Target, an archaeal phosphopantetheine adenylyltransferase: MEHKYRKVAIGGTFDPFHRGHRALIDAAFSIGDEVLIGLSSDELAQRMGKSPDRSFEERACDLLEYLESKYRDRIYAIYKLEDPFGPLAQDPSIEALVVSPETEGRGSAANAARKSRGLSEVDVVRIDFVLAEDGEPISSRRIRKGEIDKEGRML

Starting minibinder, 65 residues: MKSREELERELVEVVRKQFPGYDGIYVEHFDADDPNSLVFFQIEKNGKERIAVFRLRSLLRLIEE

Predicted starting complex, target first:
């Protein structure tokens, strides 16, 4: 193996796609040979209270554009999520989950689900917040409200 | 000139090399006339289904390599 983990997962709604999401993806590729990206279906995102502006297909295109530009020679896949865990709760080969501080609790829930199925726990790897110009975290909510752009610059 | 069925087999085989642990990989949908379109694959293991998504032009590049 060239990296610490053979297979690393990340997940989210990724709408709007922003610098914080790119940091999450970059961290996953820095520690994993293969990256699995769980992308919420429109229905799942609504159930989780996210209300994305763009369809699953449009959000997938944004992700693929970044991946194709920076990681074209790496192994990755986008999986459509119909439940919060998807492959994370079922695939024994996943060794780590990368989370932001806002999603850190997802690791404990995932490991509880894995334990109930007789799977090994994944390591939960947290990145720091990616900050906007004002020193507060970049988030999709702030971008939708018009407070910052996708790079975290004040609007 | 390749048939639609021939192209689908090639797309599946490229993805199978990337995901060797799955029991079944099937093409669900794609627009063969638009290289920027998405290709949706049904991926199966032990009766569990997942949808994986790739851009057609990326798969076509790998077929040609």
């Amino acid at each position: 193996m060239e990296h610490k983990y053979r297979k690393v997962a990340i997940g989210g709604t990724f709408d709007p796609f922003h610098r914080g999401h790119r940091a999450l993806i970059d961290a996953a590729f820095s520690i994993g040979d293969e990256v699995l990206i769980g992308l919420s279906s429109d229905e799942l995102a609504q159930r989780m209270g996210k209300s994305p502006d763009r369809s699953f297909e449009e959000r997938a295109c944004d992700l693929l554009e970044y991946l194709e530009s920076k990681y074209r020679d790496r192994i990755y896949a986008i999986y459509k999520l119909e439940d919060p865990f998807g492959p994370l709760a079922q695939d024994p080969s996943i060794e780590a989950l990368v989370v932001s501080p806002e999603t850190e609790g997802r690791g404990s829930a995932a490991n509880a689900a894995r334990k109930s199925r007789g799977l090994s726990e994944v390591d939960v790897v947290r990145i720091d917040f990616v900050l906007a110009e004002d020193g507060e975290p970049i988030s999709s909510r702030r971008i939708r409200k018009g407070e910052i752009d996708k790079e975290g610059r004040m609007l | 000139m390749k048939s639609r069925e021939e192209l689908e087999r090639e797309l599946v085989e490229v993805v199978r090399k990337q995901f060797p642990g799955y029991d079944g990989i099937y093409v669900e949908h794609f627009d063969a006339d638009d290289p920027n379109s998405l290709v949706f694959f049904q991926i199966e293991k032990n009766g569990k289904e997942r949808i994986a998504v790739f851009r057609l032009r990326s798969l076509l590049r790998l077929i040609e390599e």

The site centers on a target strand whose I78 and K80 pair with the backbone of binder strand 3. Alongside lies a target helix carrying nonpolar F56, C61 and L64 and acidic E57 and E68. Every structure and binding outcome here is computed rather than measured. Mutations are made in the parent sequence, the best binder so far.

Suppose L38E were present. Would the binder become poorer? Yes, it is predicted to be far poorer. L38, on binder strand 2, rests against target E57 and C61, whereas the mutant has no reliable pose. A negative charge beside target E57 is probably a bad substitute for nonpolar packing.

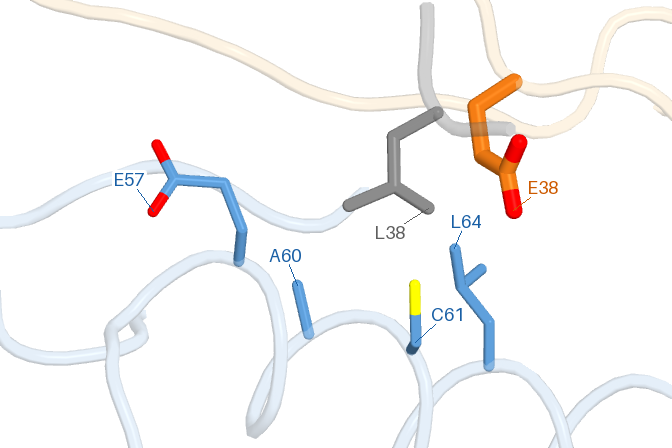
L38E, with the old side chain in gray, the new in orange, and target E57, A60, C61 and L64 in blue. Each close-up shows one of several predicted models, with close polar atoms joined by dashes; some don't hold up in repeat predictions, and the text doesn't count them.

Which bin does S58N belong in: stronger binder, weaker binder, or no change? Weaker, by prediction. S58, in binder helix 2, hydrogen-bonds to target E68. The mutant cannot be placed with confidence, so asparagine may disturb that bond while offering nothing in return.

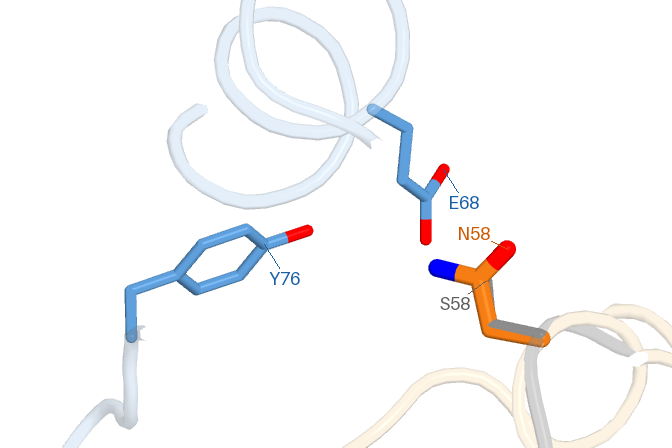
S58N laid onto the parent's pose, with target E68 and Y76.

Can I51Y/R55N out-bind the parent sequence? No, it is predicted to fall far short. On binder strand 3, I51 pairs with target K80, while R55 touches target L64, bonds to the C61 backbone and forms a salt bridge with E68. No dependable pose remains. Asparagine lacks arginine's reach and charge, but either mutation could be responsible.

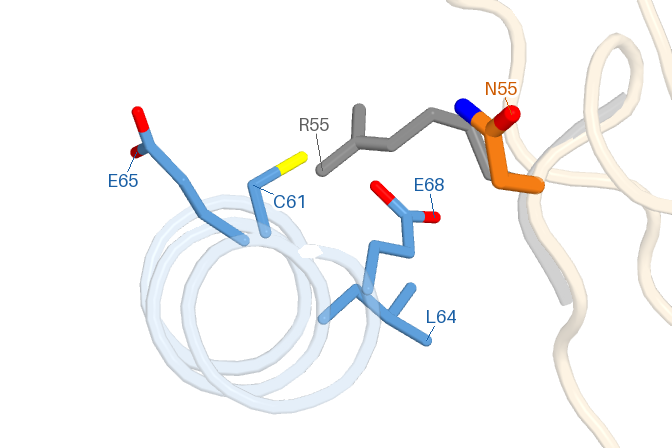
R55N laid onto the parent's pose, with target C61, L64, E65 and E68.

Would R57Q be a step backward? Yes, modelled binding worsens. R57, in binder helix 2, also forms a salt bridge with target E68. Neutral glutamine leaves the placement uncertain, suggesting that the charge helps hold this parent in place.

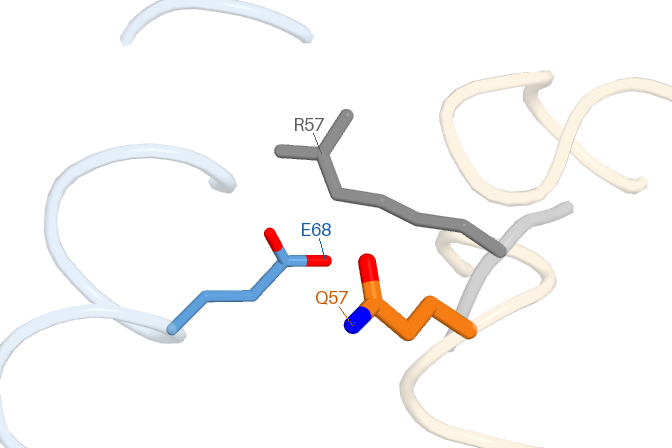
R57Q beside target E68.

Does F19I/V53M damage the interface? Yes, binding is expected to suffer badly. Binder loop residue F19 touches target A77, and V53, on strand 3, meets target F56 while pairing with I78. The mutant finds no convincing pose. Losing the ring or crowding the paired strands could each explain this.

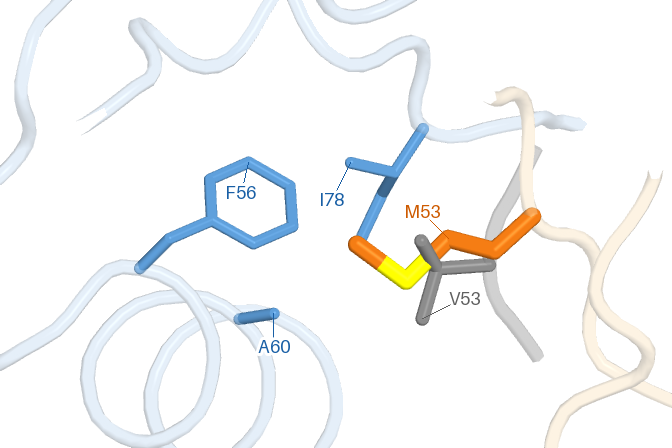
V53M with target F56, A60 and I78.

What does R57L do to affinity? It lowers the predicted affinity. Leucine suits a helix but cannot keep the salt bridge to target E68, and the pose becomes doubtful. As with glutamine, the likely cause is a charge pair lost without compensation.

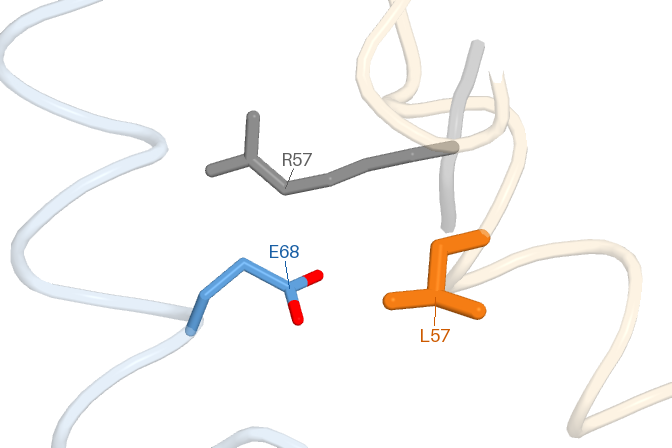
R57L beside target E68.

Suppose the binder carried Q18W/R57N. Would it bind more poorly? No, it is predicted to be about as good as before. Q18, in binder helix 1, touches target I75; tryptophan keeps that contact, spreads over target K7, E34, V35, L36 and A77, and makes a backbone hydrogen bond to K7. N57 gives up the bridge to target E68. The pose shifts: binder L38 trades target E57 and C61 for L64, binder F40 leaves E57, and binder P20 and I43 reach target D91 and Y79. Gains may offset losses, and the starting design remains the parent sequence.

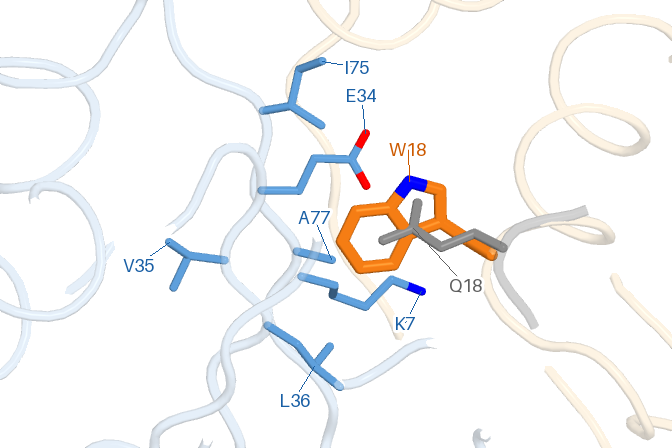
Q18W, with the old binder laid onto the new pose, near target K7, E34, L36, I75 and A77.

Where does S58Y belong: stronger, weaker, or unchanged? It is predicted to be much stronger. In place of serine's bond to target E68, tyrosine hydrogen-bonds to the backbone of target R74 and Y76 and lies against Y76. Binder R61 also gains contact with target R72. The long, rigid side chain apparently delivers its hydroxyl to backbone groups beyond serine's reach while burying more surface. This design becomes the parent sequence.

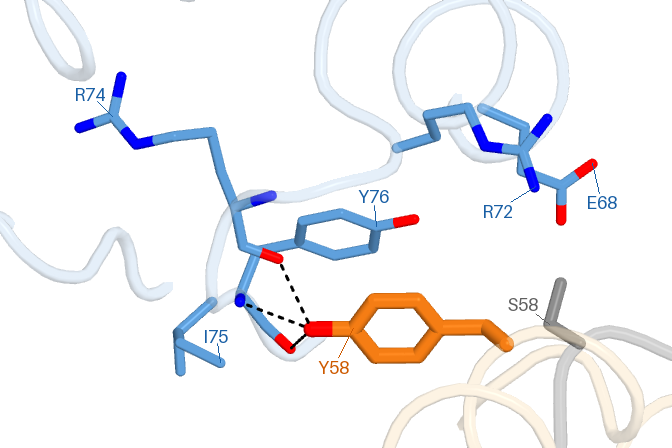
S58Y with target E68, R72, R74, I75 and Y76.

Can F40Y/Y58Q out-bind this new parent? No, its computed binding falls far short. On binder strand 2, position 40 switches contact from target E57 to F56. Q58 still touches and hydrogen-bonds to target Y76, but tyrosine's bonds to the target backbone are gone. That loss is a plausible cause, though F40Y may contribute.

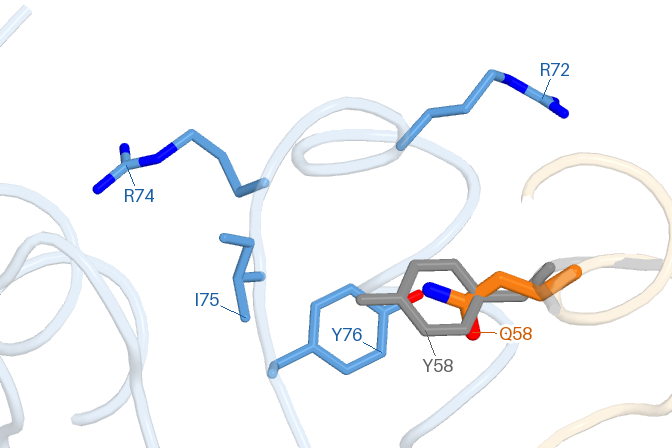
Y58Q with target R72, R74, I75 and Y76.

Would Q18D/R55Y set the binder back? Yes, predicted binding worsens sharply. In the parent, Q18 touches target I75 and hydrogen-bonds with K7 and the Y76 backbone, while binder R55 bridges to target E68. The mutant has no trustworthy pose. Adding an acid and removing a base may suit this acidic site poorly, but the effects cannot be separated.

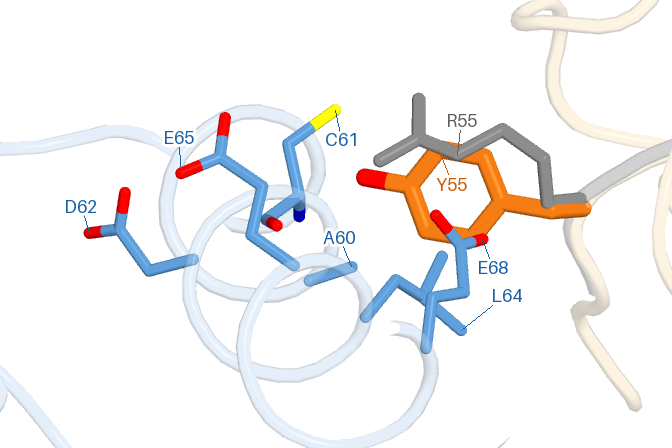
R55Y laid onto the parent's pose, with target C61, L64, E65 and E68.

Can you tell whether A52R harms the interface? Yes, binding is expected to suffer greatly. A52, in the middle of the binder's pairing stretch, only grazes target I78 and Y79. With arginine the binder is not placed reliably, perhaps because a long, charged side chain is hard to accommodate against this largely nonpolar patch.

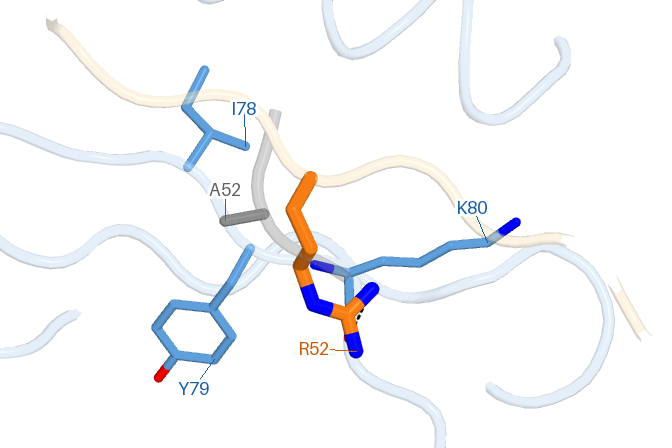
A52R with target I78, Y79 and K80.

What does Y58M/R61Y do to affinity? The computed affinity drops steeply. Methionine cannot reproduce tyrosine's hydrogen bonds to target R74 and Y76. R61Y removes a positive charge near target R72, but also replaces a side chain that leans on it. No clear pose emerges, and neither helix 2 mutation can be blamed alone.

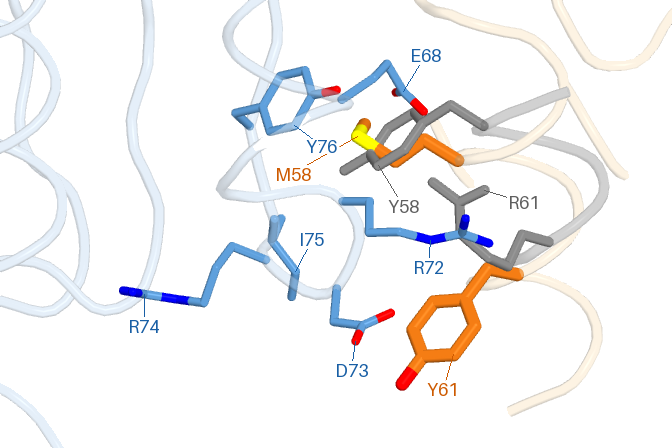
Y58M/R61Y with target E68, R72, D73, R74, I75 and Y76.

Suppose V53W were introduced. Would this be a poorer binder? Yes, far poorer in the model. Valine fits against target F56 while its backbone bonds to target I78. The mutant lacks a settled pose, probably because tryptophan is too bulky to let the strands meet.

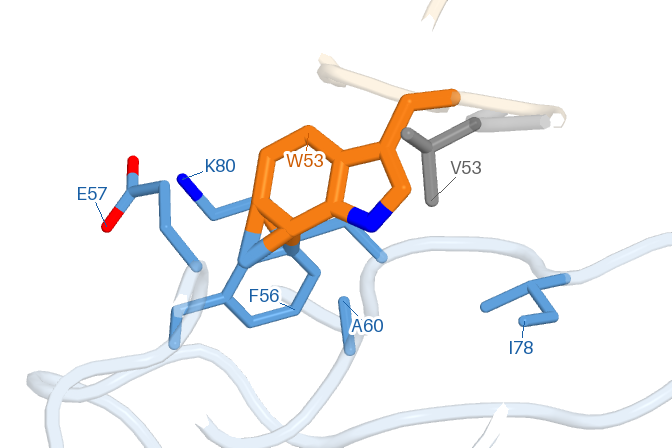
V53W with target F56, E57, A60, I78 and K80.

Is G21H/K48E a stronger binder, a weaker one, or no different? It is predicted to be stronger. Binder loop residue G21 has no consistent target contact, whereas histidine reaches target P92. Position 48, on binder strand 3, only brushes target Q90 before and after. The added packing may help, as may the charge reversal, but neither is tested alone. Both join S58Y in the parent sequence.

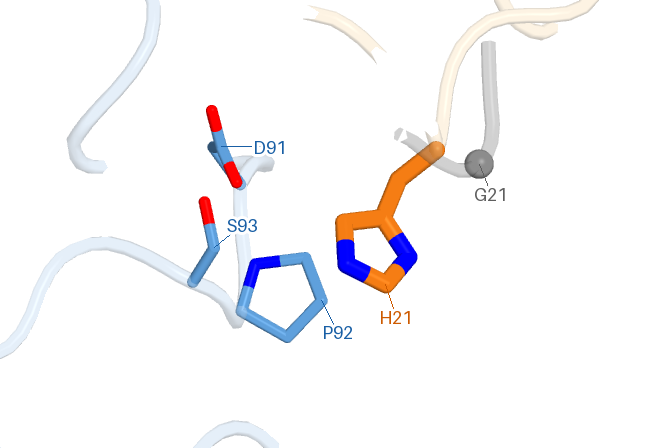
G21H with target D91, P92 and S93.

Can Q18H/I51T out-bind the updated parent? No, it is predicted to fall short. H18 keeps the contacts with target K7 and I75 but loses the bond to the Y76 backbone. T51 retains both pairing and packing with target K80, while binder K45 loses touch with target Q90. The missing contacts may matter, though they do not single out either mutation.

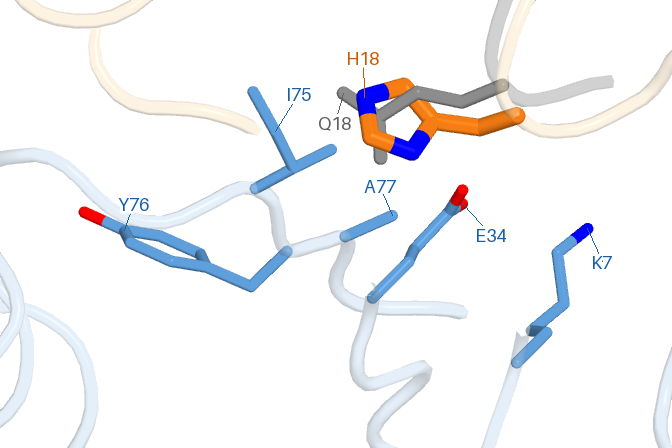
Q18H with target K7, E34, I75, Y76 and A77.

Would F54Y be a step backward? No, in predicted binding it is more like standing still. Either ring, on binder strand 3, sits against target A77, and binder Q18 picks up contact with target E34. The added hydroxyl appears to find no target partner, and the mutation is not kept.

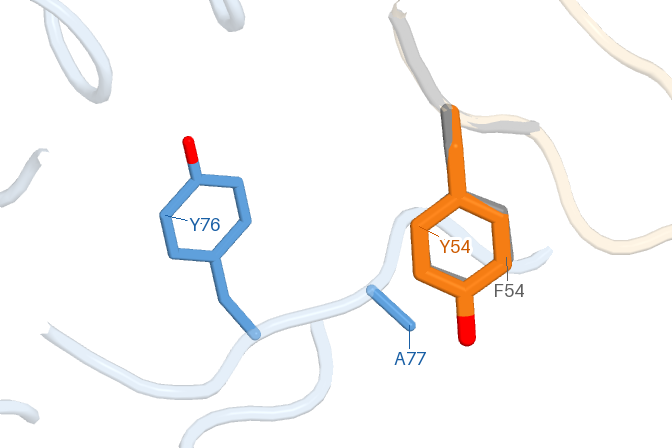
F54Y with target Y76 and A77.

Does Q18H/A52L damage the interface? No, binding is expected to hold. H18 touches target I75 but loses glutamine's hydrogen bonds, while L52 settles against target Y79, which binder F19 leaves. Binder L62 gains target I75, and binder E65 approaches the similarly charged target D73. New packing may balance these costs. The parent sequence stays.

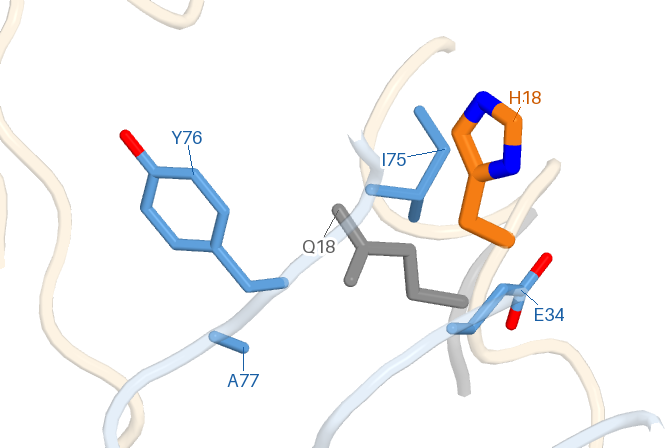
Q18H with target E34, I75, Y76 and A77.

What does I51T/F54Y do to affinity? Nothing meaningful; predicted affinity holds steady. The two strand 3 positions keep their contacts with target K80 and A77, and binder Q18 again reaches target E34. Threonine, branched like isoleucine, seems to preserve the strand pairing. Neither mutation is carried forward.

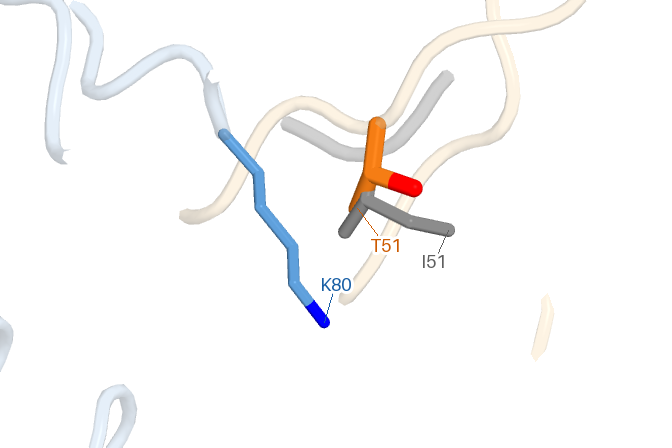
I51T beside target K80.

The best design overall, predicted to bind far better than the start and with a confidently modelled interface, is G21H/K48E/S58Y: MKSREELERELVEVVRKQFPHYDGIYVEHFDADDPNSLVFFQIEKNGEERIAVFRLRYLLRLIEE

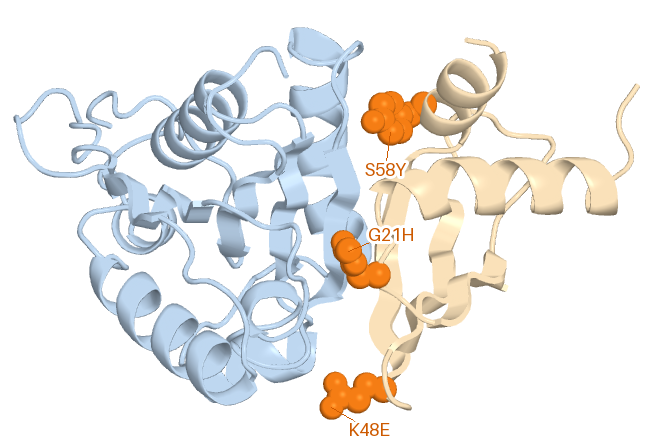
The final complex, with the target in pale blue, the binder in pale orange, and the side chains changed by G21H/K48E/S58Y as orange spheres.

The predictions favor a binder that pairs its backbone with target I78 and K80 through compact, branched residues: valine at 53 and isoleucine or threonine at 51. The clearest gain comes from tyrosine at binder 58, which combines packing with hydrogen bonds to the backbone of target R74 and Y76. Facing the target helix, they favor nonpolar leucine at 38 and an arginine at 55 that reaches target E68. Binder R57 helps in the starting design, although it has no steady target contact in the final one.

Around this core, the favored binder keeps Q18 for hydrogen bonding, F19 against target L36, A77 and Y79, and R50 bridged to target D83, and it takes H21 and E48 as a pair. Binder position 54 accepts phenylalanine or tyrosine, and 52 accepts leucine, at least alongside Q18H. The predictions argue against an acid at 38, arginine at 52, a bulky residue at 53, and combinations that give up R55 or Y58.